# Fitting an antibody to an acidic surface

How does an antibody grip a surface where carboxylates lie beside nonpolar side chains? Charged groups need partners to replace the water they lose, while nonpolar groups need close packing. This site on the S1 RNA-binding domain-containing protein of Francisella tularensis poses both problems.

Target sequence: ALSMKQLSEDPFKNFINIHPKGSLVTGKVTKVQDNGAVVMLDEDNNIDGFIRISEISAEHTKDVRDELSEGQQVEARIINIDAKKRRNTLS

Starting antibody Fv: VH: EVQLLESGGGLVQPGGSLRLSCAVSGITSNIGKMNWVRQAPGKGLEWIGIIRNSGSTNYATWAKGRFTISRDNSKNTVYLQMNSLRAEDTAVYYCARNNTIRLRSKDMALWGQGTLVTVSS VL: DIQMTQSPSSVSASVGDRVTITCQSSPSISDYGLSWYQQKPGKAPKLLIYEASSLQSGVPSRFSGSGSGTDFTLTISSLQPEDFATYYCGGYDSSTRTSTFGGGTKVEIK

This is the structural model for those sequences.
Amino acid sequence: ALSMKQLSEDPFKNFINIHPKGSLVTGKVTKVQDNGAVVMLDEDNNIDGFIRISEISAEHTKDVRDELSEGQQVEARIINIDAKKRRNTLS
Amino acid sequence: EVQLLESGGGLVQPGGSLRLSCAVSGITSNIGKMNWVRQAPGKGLEWIGIIRNSGSTNYATWAKGRFTISRDNSKNTVYLQMNSLRAEDTAVYYCARNNTIRLRSKDMALWGQGTLVTVSS
Amino acid sequence: DIQMTQSPSSVSASVGDRVTITCQSSPSISDYGLSWYQQKPGKAPKLLIYEASSLQSGVPSRFSGSGSGTDFTLTISSLQPEDFATYYCGGYDSSTRTSTFGGGTKVEIK
């Protein structure tokens, strides 16, 4: 039988239940890399997502820093969920 | 509330130089992508150039070589350096900020009030 | 630089009229790069429509945008007295990473 502790134990699964694939989420860019950017989605539970460089611009830009900076609030759609690695892929 | 305020406009003689400032207030993050746009009296809008989050810039072909956009993130300010000014550069100069929330945004969502530059003998 | 050809250059219309303004790009552009702006005398431009057809927050629903590729349209479904203004399209060229405005359309109320 499930307990109240078991129902709240996995914040990643709770996040996915609220924000399934295809939903819009808002987050804060925490790191800008050559291949994309890390976005904090839930700071309390340390849930983040990743935006690949191809999703940041339809242009043929090669510099993520042209479009995004650390600390920037962004709205993005969840396009993939890797439950094993506990990572969201965003667009 | 984010606001943009241009300053530094005024009267300048032909051949002169002028640096305009665009101060960004009310933000807790970086400035974002910033544009300069001008409008001569009775004329339409004319895009000058953009400075991006990285500091990289792009300019309208007519502006290259005479106009330079720069930024100082510690002051939340963007600049337009204008050199070799001519009478046809007389205009109201606006700064405009792209939307910062939507990815791939190209729209100039927020505008300053403008600063007048008059190039005359 | 891309060309943004806007027409008509002016229109005189009555309150309640439907007003249509067009903007043609050469070459074609992505819908993400097309915006519409309103400017009243002595004021800065104001964003109305972004991404060709999306309504900016706080803009009345009588404003709408449509089109794609090379042909874009701004429509005011029922002109109001406060819509007396000049309207501009703005286009972004992803290949040069530059923007261009259309020549503007002055809407005058009879």
């Amino acid at each position: 039988a499930l307990s109240m502790k078991q129902l709240s134990e996995d914040p990643f699964k709770n996040f996915i239940n609220i924000h399934p694939k295809g939903s819009l989420v808002t987050g804060k860019v925490t790191k800008v890399q050559d291949n994309g950017a890390v976005v904090m989605l839930d700071e309390d539970n340390n849930i983040d997502g990743f935006i690949r460089i191809s999703e940041i611009s339809a242009e043929h830009t090669k510099d993520v820093r042209d479009e995004l900076s650390e600390g920037q609030q962004v709205e993005a759609r969840i396009i993939n969920i890797d439950a094993k690695k506990r990572r969201n892929t965003l667009s | 509330e984010v606001q943009l305020l241009e300053s530094g406009g005024g009267l300048v003689q032909p051949g002169g130089s002028l640096r305009l400032s665009c101060a960004v207030s009310g933000i807790t993050s970086n400035i974002g992508k910033m544009n300069w746009v001008r409008q001569a009296p009775g004329k339409g809008l004319e895009w000058i150039g953009i400075i991006r989050n990285s500091g990289s810039t792009n300019y309208a072909t007519w502006a290259k070589g005479r106009f330079t956009i720069s930024r100082d993130n510690s002051k939340n300010t963007v600049y337009l350096q204008m050199n070799s000014l001519r009478a046809e550069d007389t205009a109201v100069y606006y700064c405009a900020r792209n939307n910062t929330i939507r990815l791939r945004s190209k729209d100039m969502a927020l505008w300053g009030q403008g600063t007048l530059v008059t190039v005359s003998s | 630089d891309i060309q943004m050809t806007q027409s008509p250059s002016s229109v005189s219309a009555s309150v309640g009229d439907r007003v249509t303004i067009t903007c043609q790009s050469s070459p074609s552009i992505s819908d993400y790069g097309l915006s519409w702006y309103q400017q009243k005398p002595g004021k800065a431009p104001k964003l109305l429509i972004y991404e060709a057809s999306s309504l900016q927050s706080g803009v009345p629903s009588r404003f709408s945008g449509s089109g794609s590729g090379t042909d874009f349209t701004l429509t005011i479904s029922s002109l109001q007295p406060e819509d007396f203004a000049t309207y501009y399209c703005g286009g972004y060229d992803s290949s040069t990473r530059t923007s261009t405005f259309g020549g503007g359309t002055k809407v005058e109320i009879k």

Every structure and outcome here is a computed prediction, with no experiment behind it. Binder residues are marked VH or VL, and unmarked residues belong to the target. Numbering is sequential along each chain. Each trial is built on and compared with the working design, the best so far.

## CDR-H3 and CDR-L3

Trial 1 makes VH I101R + VL Y92R. The isoleucine lies along Q73, V74 and E75, pairing backbones with E75, and the tyrosine touches and hydrogen-bonds to E59. Is the predicted effect beneficial, detrimental or neutral?

Result: Neutral, so neither is kept. VH R101 preserves the backbone pairing but leaves V74, and VL R92 forms a salt bridge with E59. Losses elsewhere, including the VH R52 bridge to E67, may cancel any gain.

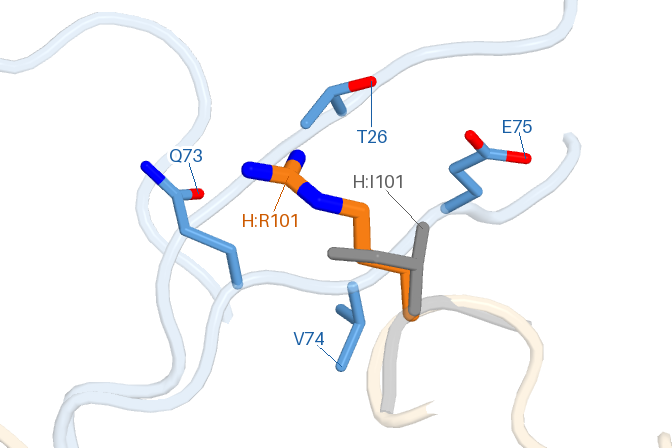
VH I101R beside T26, Q73, V74 and E75, with the old side chain gray, the new one orange and target residues blue. Throughout, dashed lines are the polar contacts of just the one model drawn; the text goes by what most predictions agree on, which may be fewer bonds.

Trial 2 makes VL Y92R alone, replacing the ring against E59. Is it an upgrade?

Result: No, a predicted downgrade, with no reliable pose to explain it. Opposite charge is apparently not enough, and VH I101R may have offset this cost earlier.

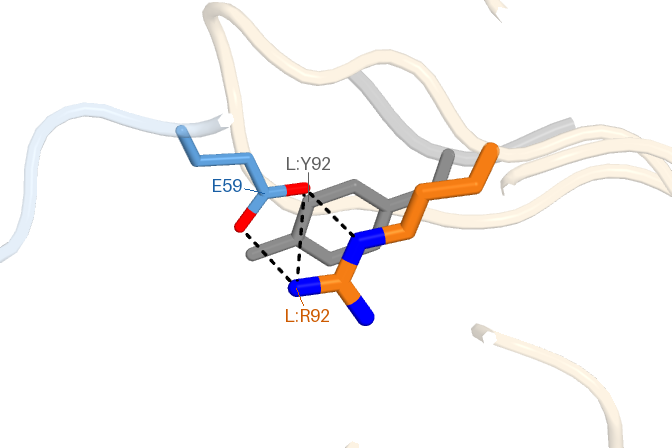
VL Y92R beside E59.

## The loops around E55 to Q72

Trial 3 makes VH N53L + VH R104Q. The asparagine pairs backbones with D66, touches L68 and hydrogen-bonds to S69 and Q72, while the arginine forms a salt bridge with E55. Would the antibody bind better or worse?

Result: Worse, by prediction, and its placement is uncertain. Leucine cannot make side-chain hydrogen bonds and glutamine has no charge, so either could be responsible.

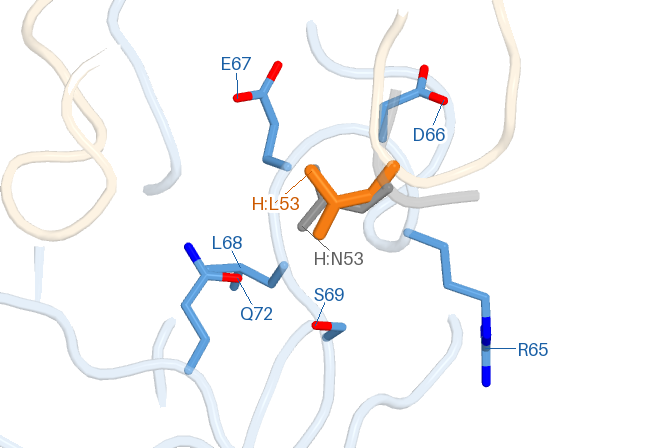
VH N53L among R65, D66, E67, L68, S69 and Q72.

Trial 4 makes VH S29D + VH N30G + VL S94D + VL R97H. VH S29 grazes G71 and Q72, VH N30 hydrogen-bonds to S69, VL S94 touches E59, and VL R97 bridges E59, D66 and E67. Is predicted affinity enhanced?

Result: No, diminished, and no dependable pose emerges. Adding two carboxylates while removing an arginine plausibly suits this acidic surface poorly.

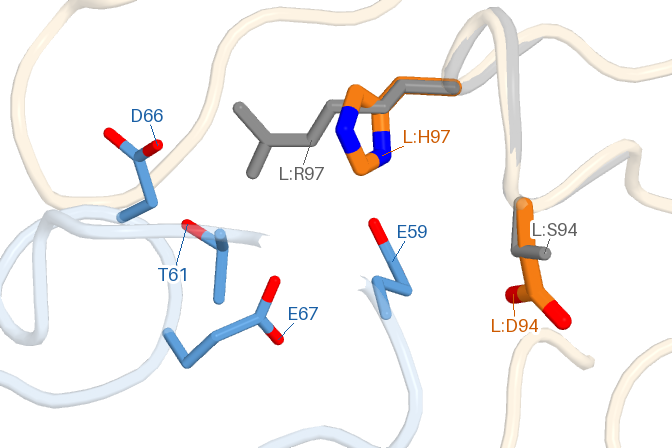
VL R97H + VL S94D, laid onto the working design's pose, near E59, T61, D66 and E67.

Trial 5 makes VL Y92Q, offering E59 an amide in place of the tyrosine's ring and hydroxyl. Does it improve predicted binding?

Result: No, it is roughly neutral, although the pose is unresolved. The ring seems replaceable, with glutamine tolerated better than arginine. The starting antibody remains the working design.

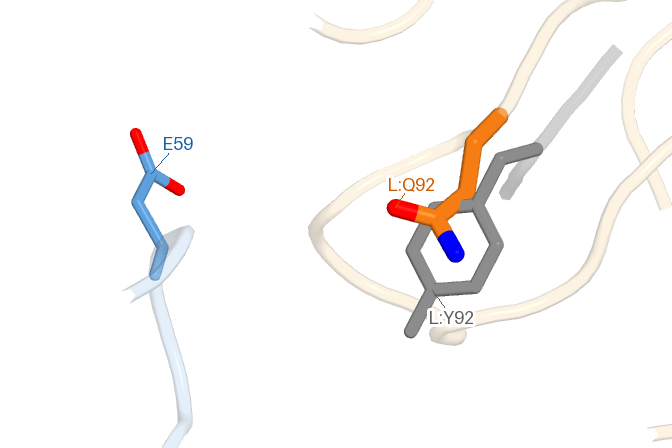
VL Y92Q beside E59.

## CDR-H2 and the neighboring loops

Trial 6 makes VH S54F. The serine rests against R65 and D66, pairing backbones with the first and hydrogen-bonding to the second. Which label fits: beneficial, detrimental or neutral?

Result: Beneficial in the model, and it is carried forward. Phenylalanine touches both residues, and the backbones of VH F54 and VH G55 bond to D66. Several polar contacts disappear, so the gain may reflect broader packing or a resettled loop.

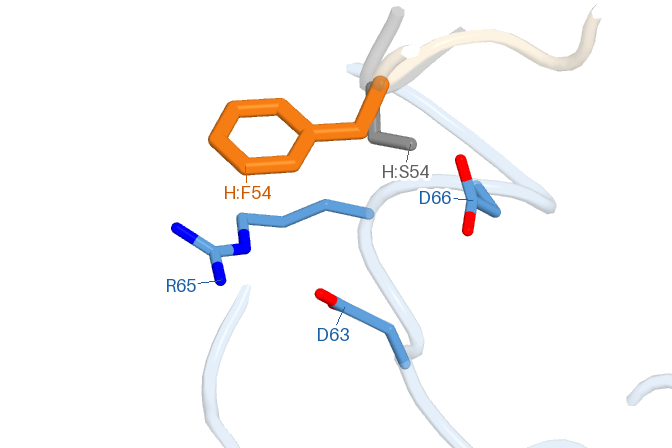
VH S54F near D63, R65 and D66.

Trial 7 makes VH S29N + VH L103Y. In the working design, the serine touches G71 and the leucine sits against L68 and V74. Is this pair an upgrade?

Result: Yes, a predicted upgrade, and both are kept. VH N29 hydrogen-bonds to the G71 backbone. VH Y103 additionally reaches I51 and I56 and bonds to the S91 backbone, though VH R104 loses its E55 salt bridge. Fuller coverage of the nonpolar patch is a likely reason, but this trial cannot divide the credit.

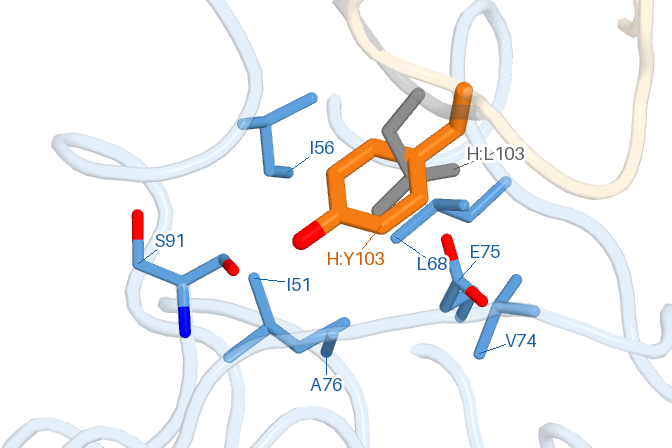
VH L103Y among I51, I56, L68, V74 and S91.

Trial 8 makes VH F54S + VH S56H + VH R104K + VL S94G. VH F54 lies against R65 and D66, and the VH S56 backbone bonds to D66. VH R104 touches S57 and bonds to the E55 backbone, while VL S94 touches E59. Should binding be better or worse?

Result: Better, by prediction, and all four enter the working design. VH S54 regains its R65 backbone pairing, VH H56 both touches and hydrogen-bonds to D66, VH K104 bonds to S91, and VL G94 only grazes E59. VH N53 also recovers its Q72 bond. A closer fit around D66 may help, but since phenylalanine beat serine earlier, the reversion need not be a gain itself.

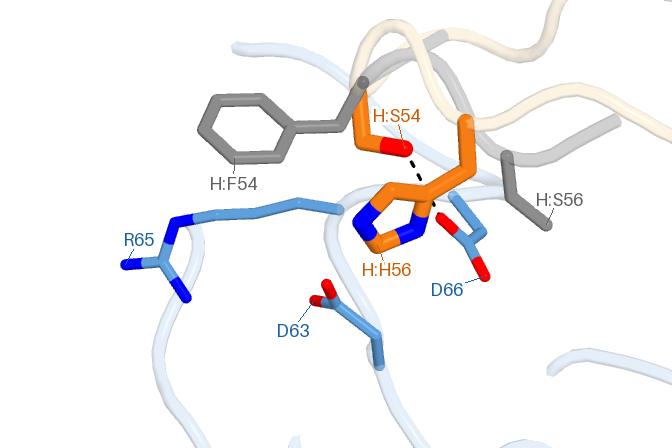
VH F54S + VH S56H near D63, R65 and D66.

## The target strand from G71 to E75

Trial 9 makes VH N29S, shortening a side chain that now simply rests on G71. Does the variant show enhanced predicted affinity?

Result: No, comparable, so asparagine stays. Serine scarcely reaches G71, while VH N30 gains a hydrogen bond to S69. This suggests that VH L103Y supplied most of the gain in trial 7.

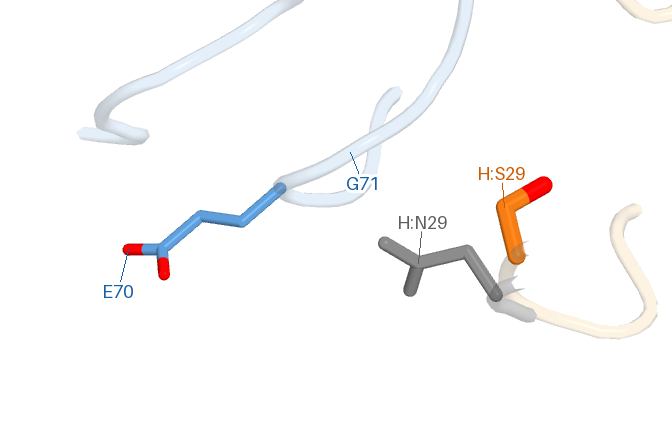
VH N29S beside E70 and G71.

Trial 10 makes VH N53R + VH T100L + VH I101L + VH R102F. The asparagine contacts D66 through S69 and Q72. The threonine's backbone bonds to Q72, the isoleucine follows Q73 through E75, and the arginine brushes E75. Does this improve binding?

Result: No, predicted binding is far worse, without a trustworthy pose. Crowding at VH position 53 is one plausible cause, consistent with trial 3, but three simultaneous CDR-H3 substitutions could also disturb the strand pairing.

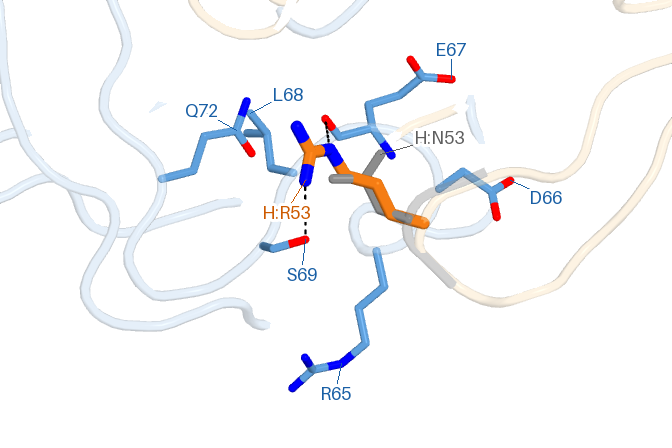
VH N53R among R65, D66, E67, L68, S69 and Q72.

Trial 11 makes VH N29S + VH T100S. The asparagine touches G71, and the threonine meets Q72 through packing and a backbone hydrogen bond. Beneficial, detrimental or neutral?

Result: Neutral in the model, and neither is adopted. VH S29 loosens its contact with G71, while VH S100 keeps both Q72 interactions, so the threonine's methyl group appears dispensable.

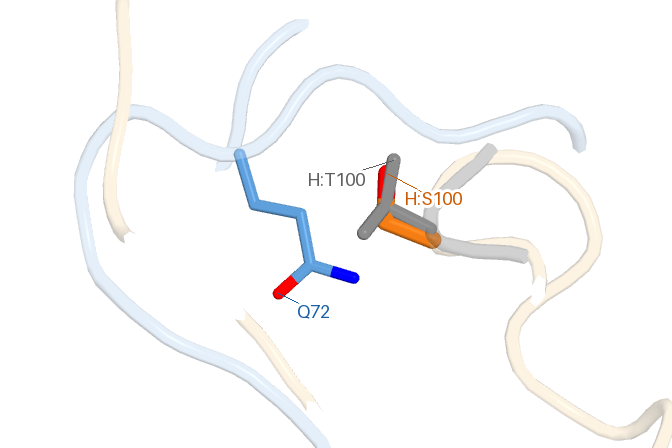
VH T100S beside Q72.

## The nonpolar patch and its rim

Trial 12 makes VH H56N + VH Y103T. The histidine touches and hydrogen-bonds to D66, and the tyrosine covers I51, I56, L68 and V74. Is this an upgrade?

Result: No, a large predicted downgrade. VH N56 keeps only the hydrogen bond. VH T103 bonds to the I56 backbone but packs against just L68 and V74. Lost packing probably outweighs the gains, which include a salt bridge from VH K104 to E55.

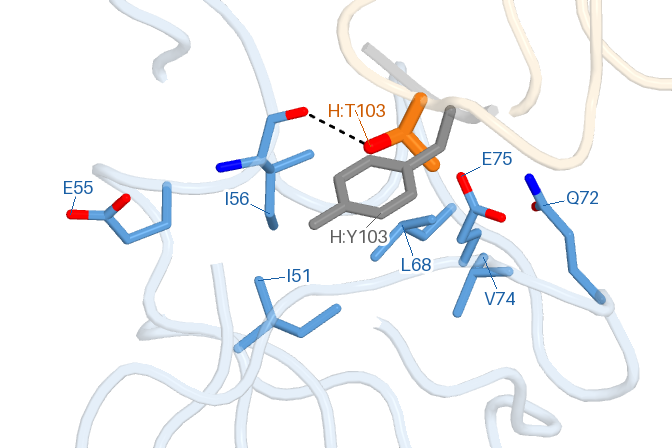
VH Y103T among I51, E55, I56, L68 and V74.

Trial 13 makes VH N29S + VH H56R + VH I101F + VH Y103V. The existing residues touch G71, D66, the Q73 to E75 stretch and the nonpolar patch, respectively. Would binding be better or worse?

Result: Worse, according to the prediction. VH R56 bridges D63 and D66 and VH F101 adds contact with T26, yet VH V103 reaches only E67 and L68. Since VH N29S alone is neutral, the uncovered patch is a likelier cause, though the other two substitutions may contribute.

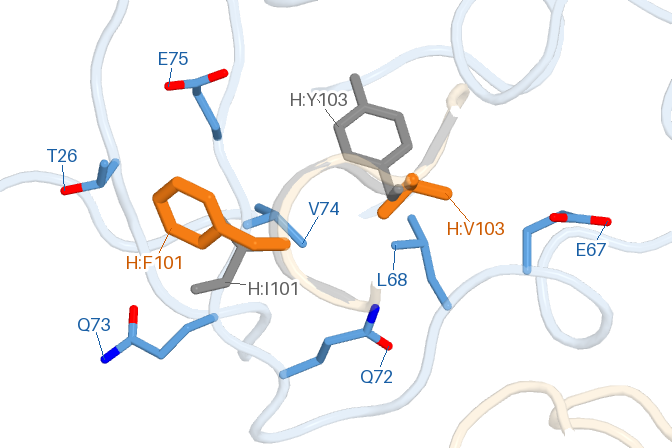
VH Y103V + VH I101F near T26, E67, L68, Q73, V74 and E75.

Trial 14 makes VH Y103F, removing the hydroxyl from the ring against I51, I56, L68 and V74. Is predicted affinity enhanced?

Result: No, comparable, so tyrosine stays. Phenylalanine covers the same residues, implying that the ring matters more than the hydroxyl.

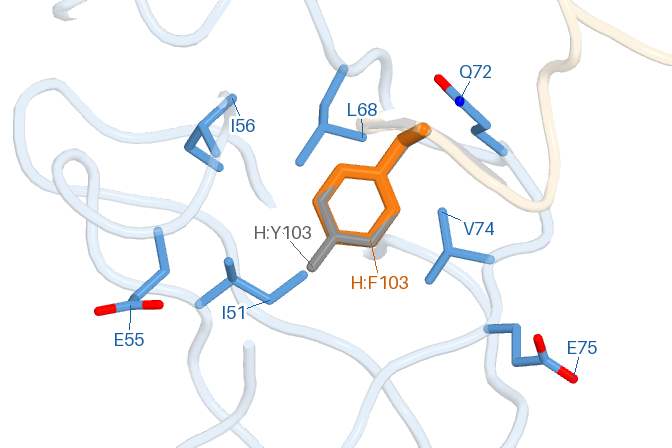
VH Y103F among I51, I56, L68 and V74.

Trial 15 makes VH Y103M + VH K104G + VH K106R + VL Y92R. VH Y103 covers the patch and VH K104 bonds to S91. VH K106 bonds to S57 and bridges E59 and E67, while VL Y92 holds E59. Does this improve binding?

Result: No, it makes predicted binding far worse and leaves the pose uncertain. VL Y92R was already unfavorable alone, and losing the ring over the patch or loosening CDR-H3 with glycine could add to the cost.

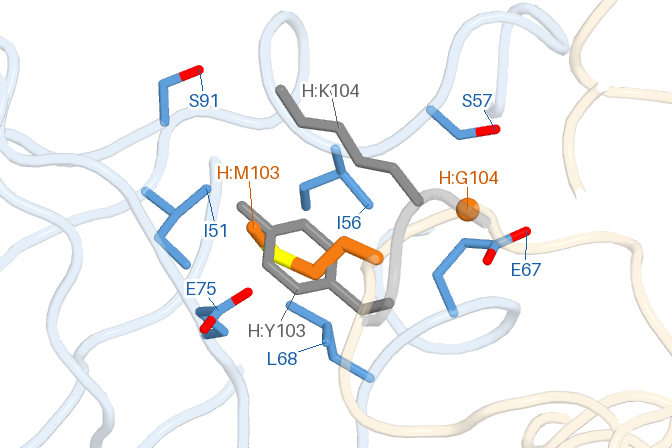
VH Y103M + VH K104G near I51, I56, S57, L68 and S91.

## What this target asks of a binder

The best design comes from trial 8 and carries VH S29N + VH S56H + VH L103Y + VH R104K + VL S94G. It is predicted to be far better than the start, with a confidently modelled interface.

Final sequence: VH: EVQLLESGGGLVQPGGSLRLSCAVSGITNNIGKMNWVRQAPGKGLEWIGIIRNSGHTNYATWAKGRFTISRDNSKNTVYLQMNSLRAEDTAVYYCARNNTIRYKSKDMALWGQGTLVTVSS VL: DIQMTQSPSSVSASVGDRVTITCQSSPSISDYGLSWYQQKPGKAPKLLIYEASSLQSGVPSRFSGSGSGTDFTLTISSLQPEDFATYYCGGYDGSTRTSTFGGGTKVEIK

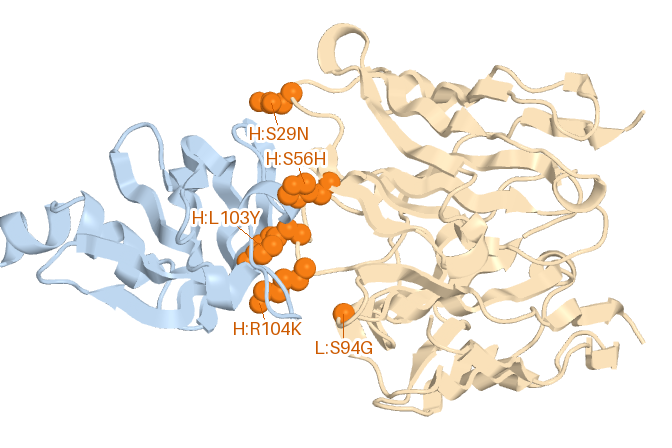
The final complex, with the target pale blue, the binder pale orange and side chains that differ from the start as orange spheres.

The predictions favor an aromatic ring, tyrosine or phenylalanine, at VH position 103 to span I51, I56, L68 and V74. They also favor a polar CDR-H2, with VH N53, VH S54 and VH H56 fitted around D66, although that evidence comes from combined substitutions. VH T100 and VH I101 hold the target strand through backbone bonds. VH K33, VH R52, VH K106 and VL R97 supply positive charge to the cluster of E59, D66 and E67, though none is tested alone.

Serine is tolerated at VH positions 29 and 100, as glutamine appears to be at VL position 92. The predictions argue against small side chains at VH position 103 and arginine at VL position 92, and more tentatively against replacing VH N53 or making the loops more acidic. Extra salt bridges do not appear to compensate for leaving the nonpolar patch uncovered.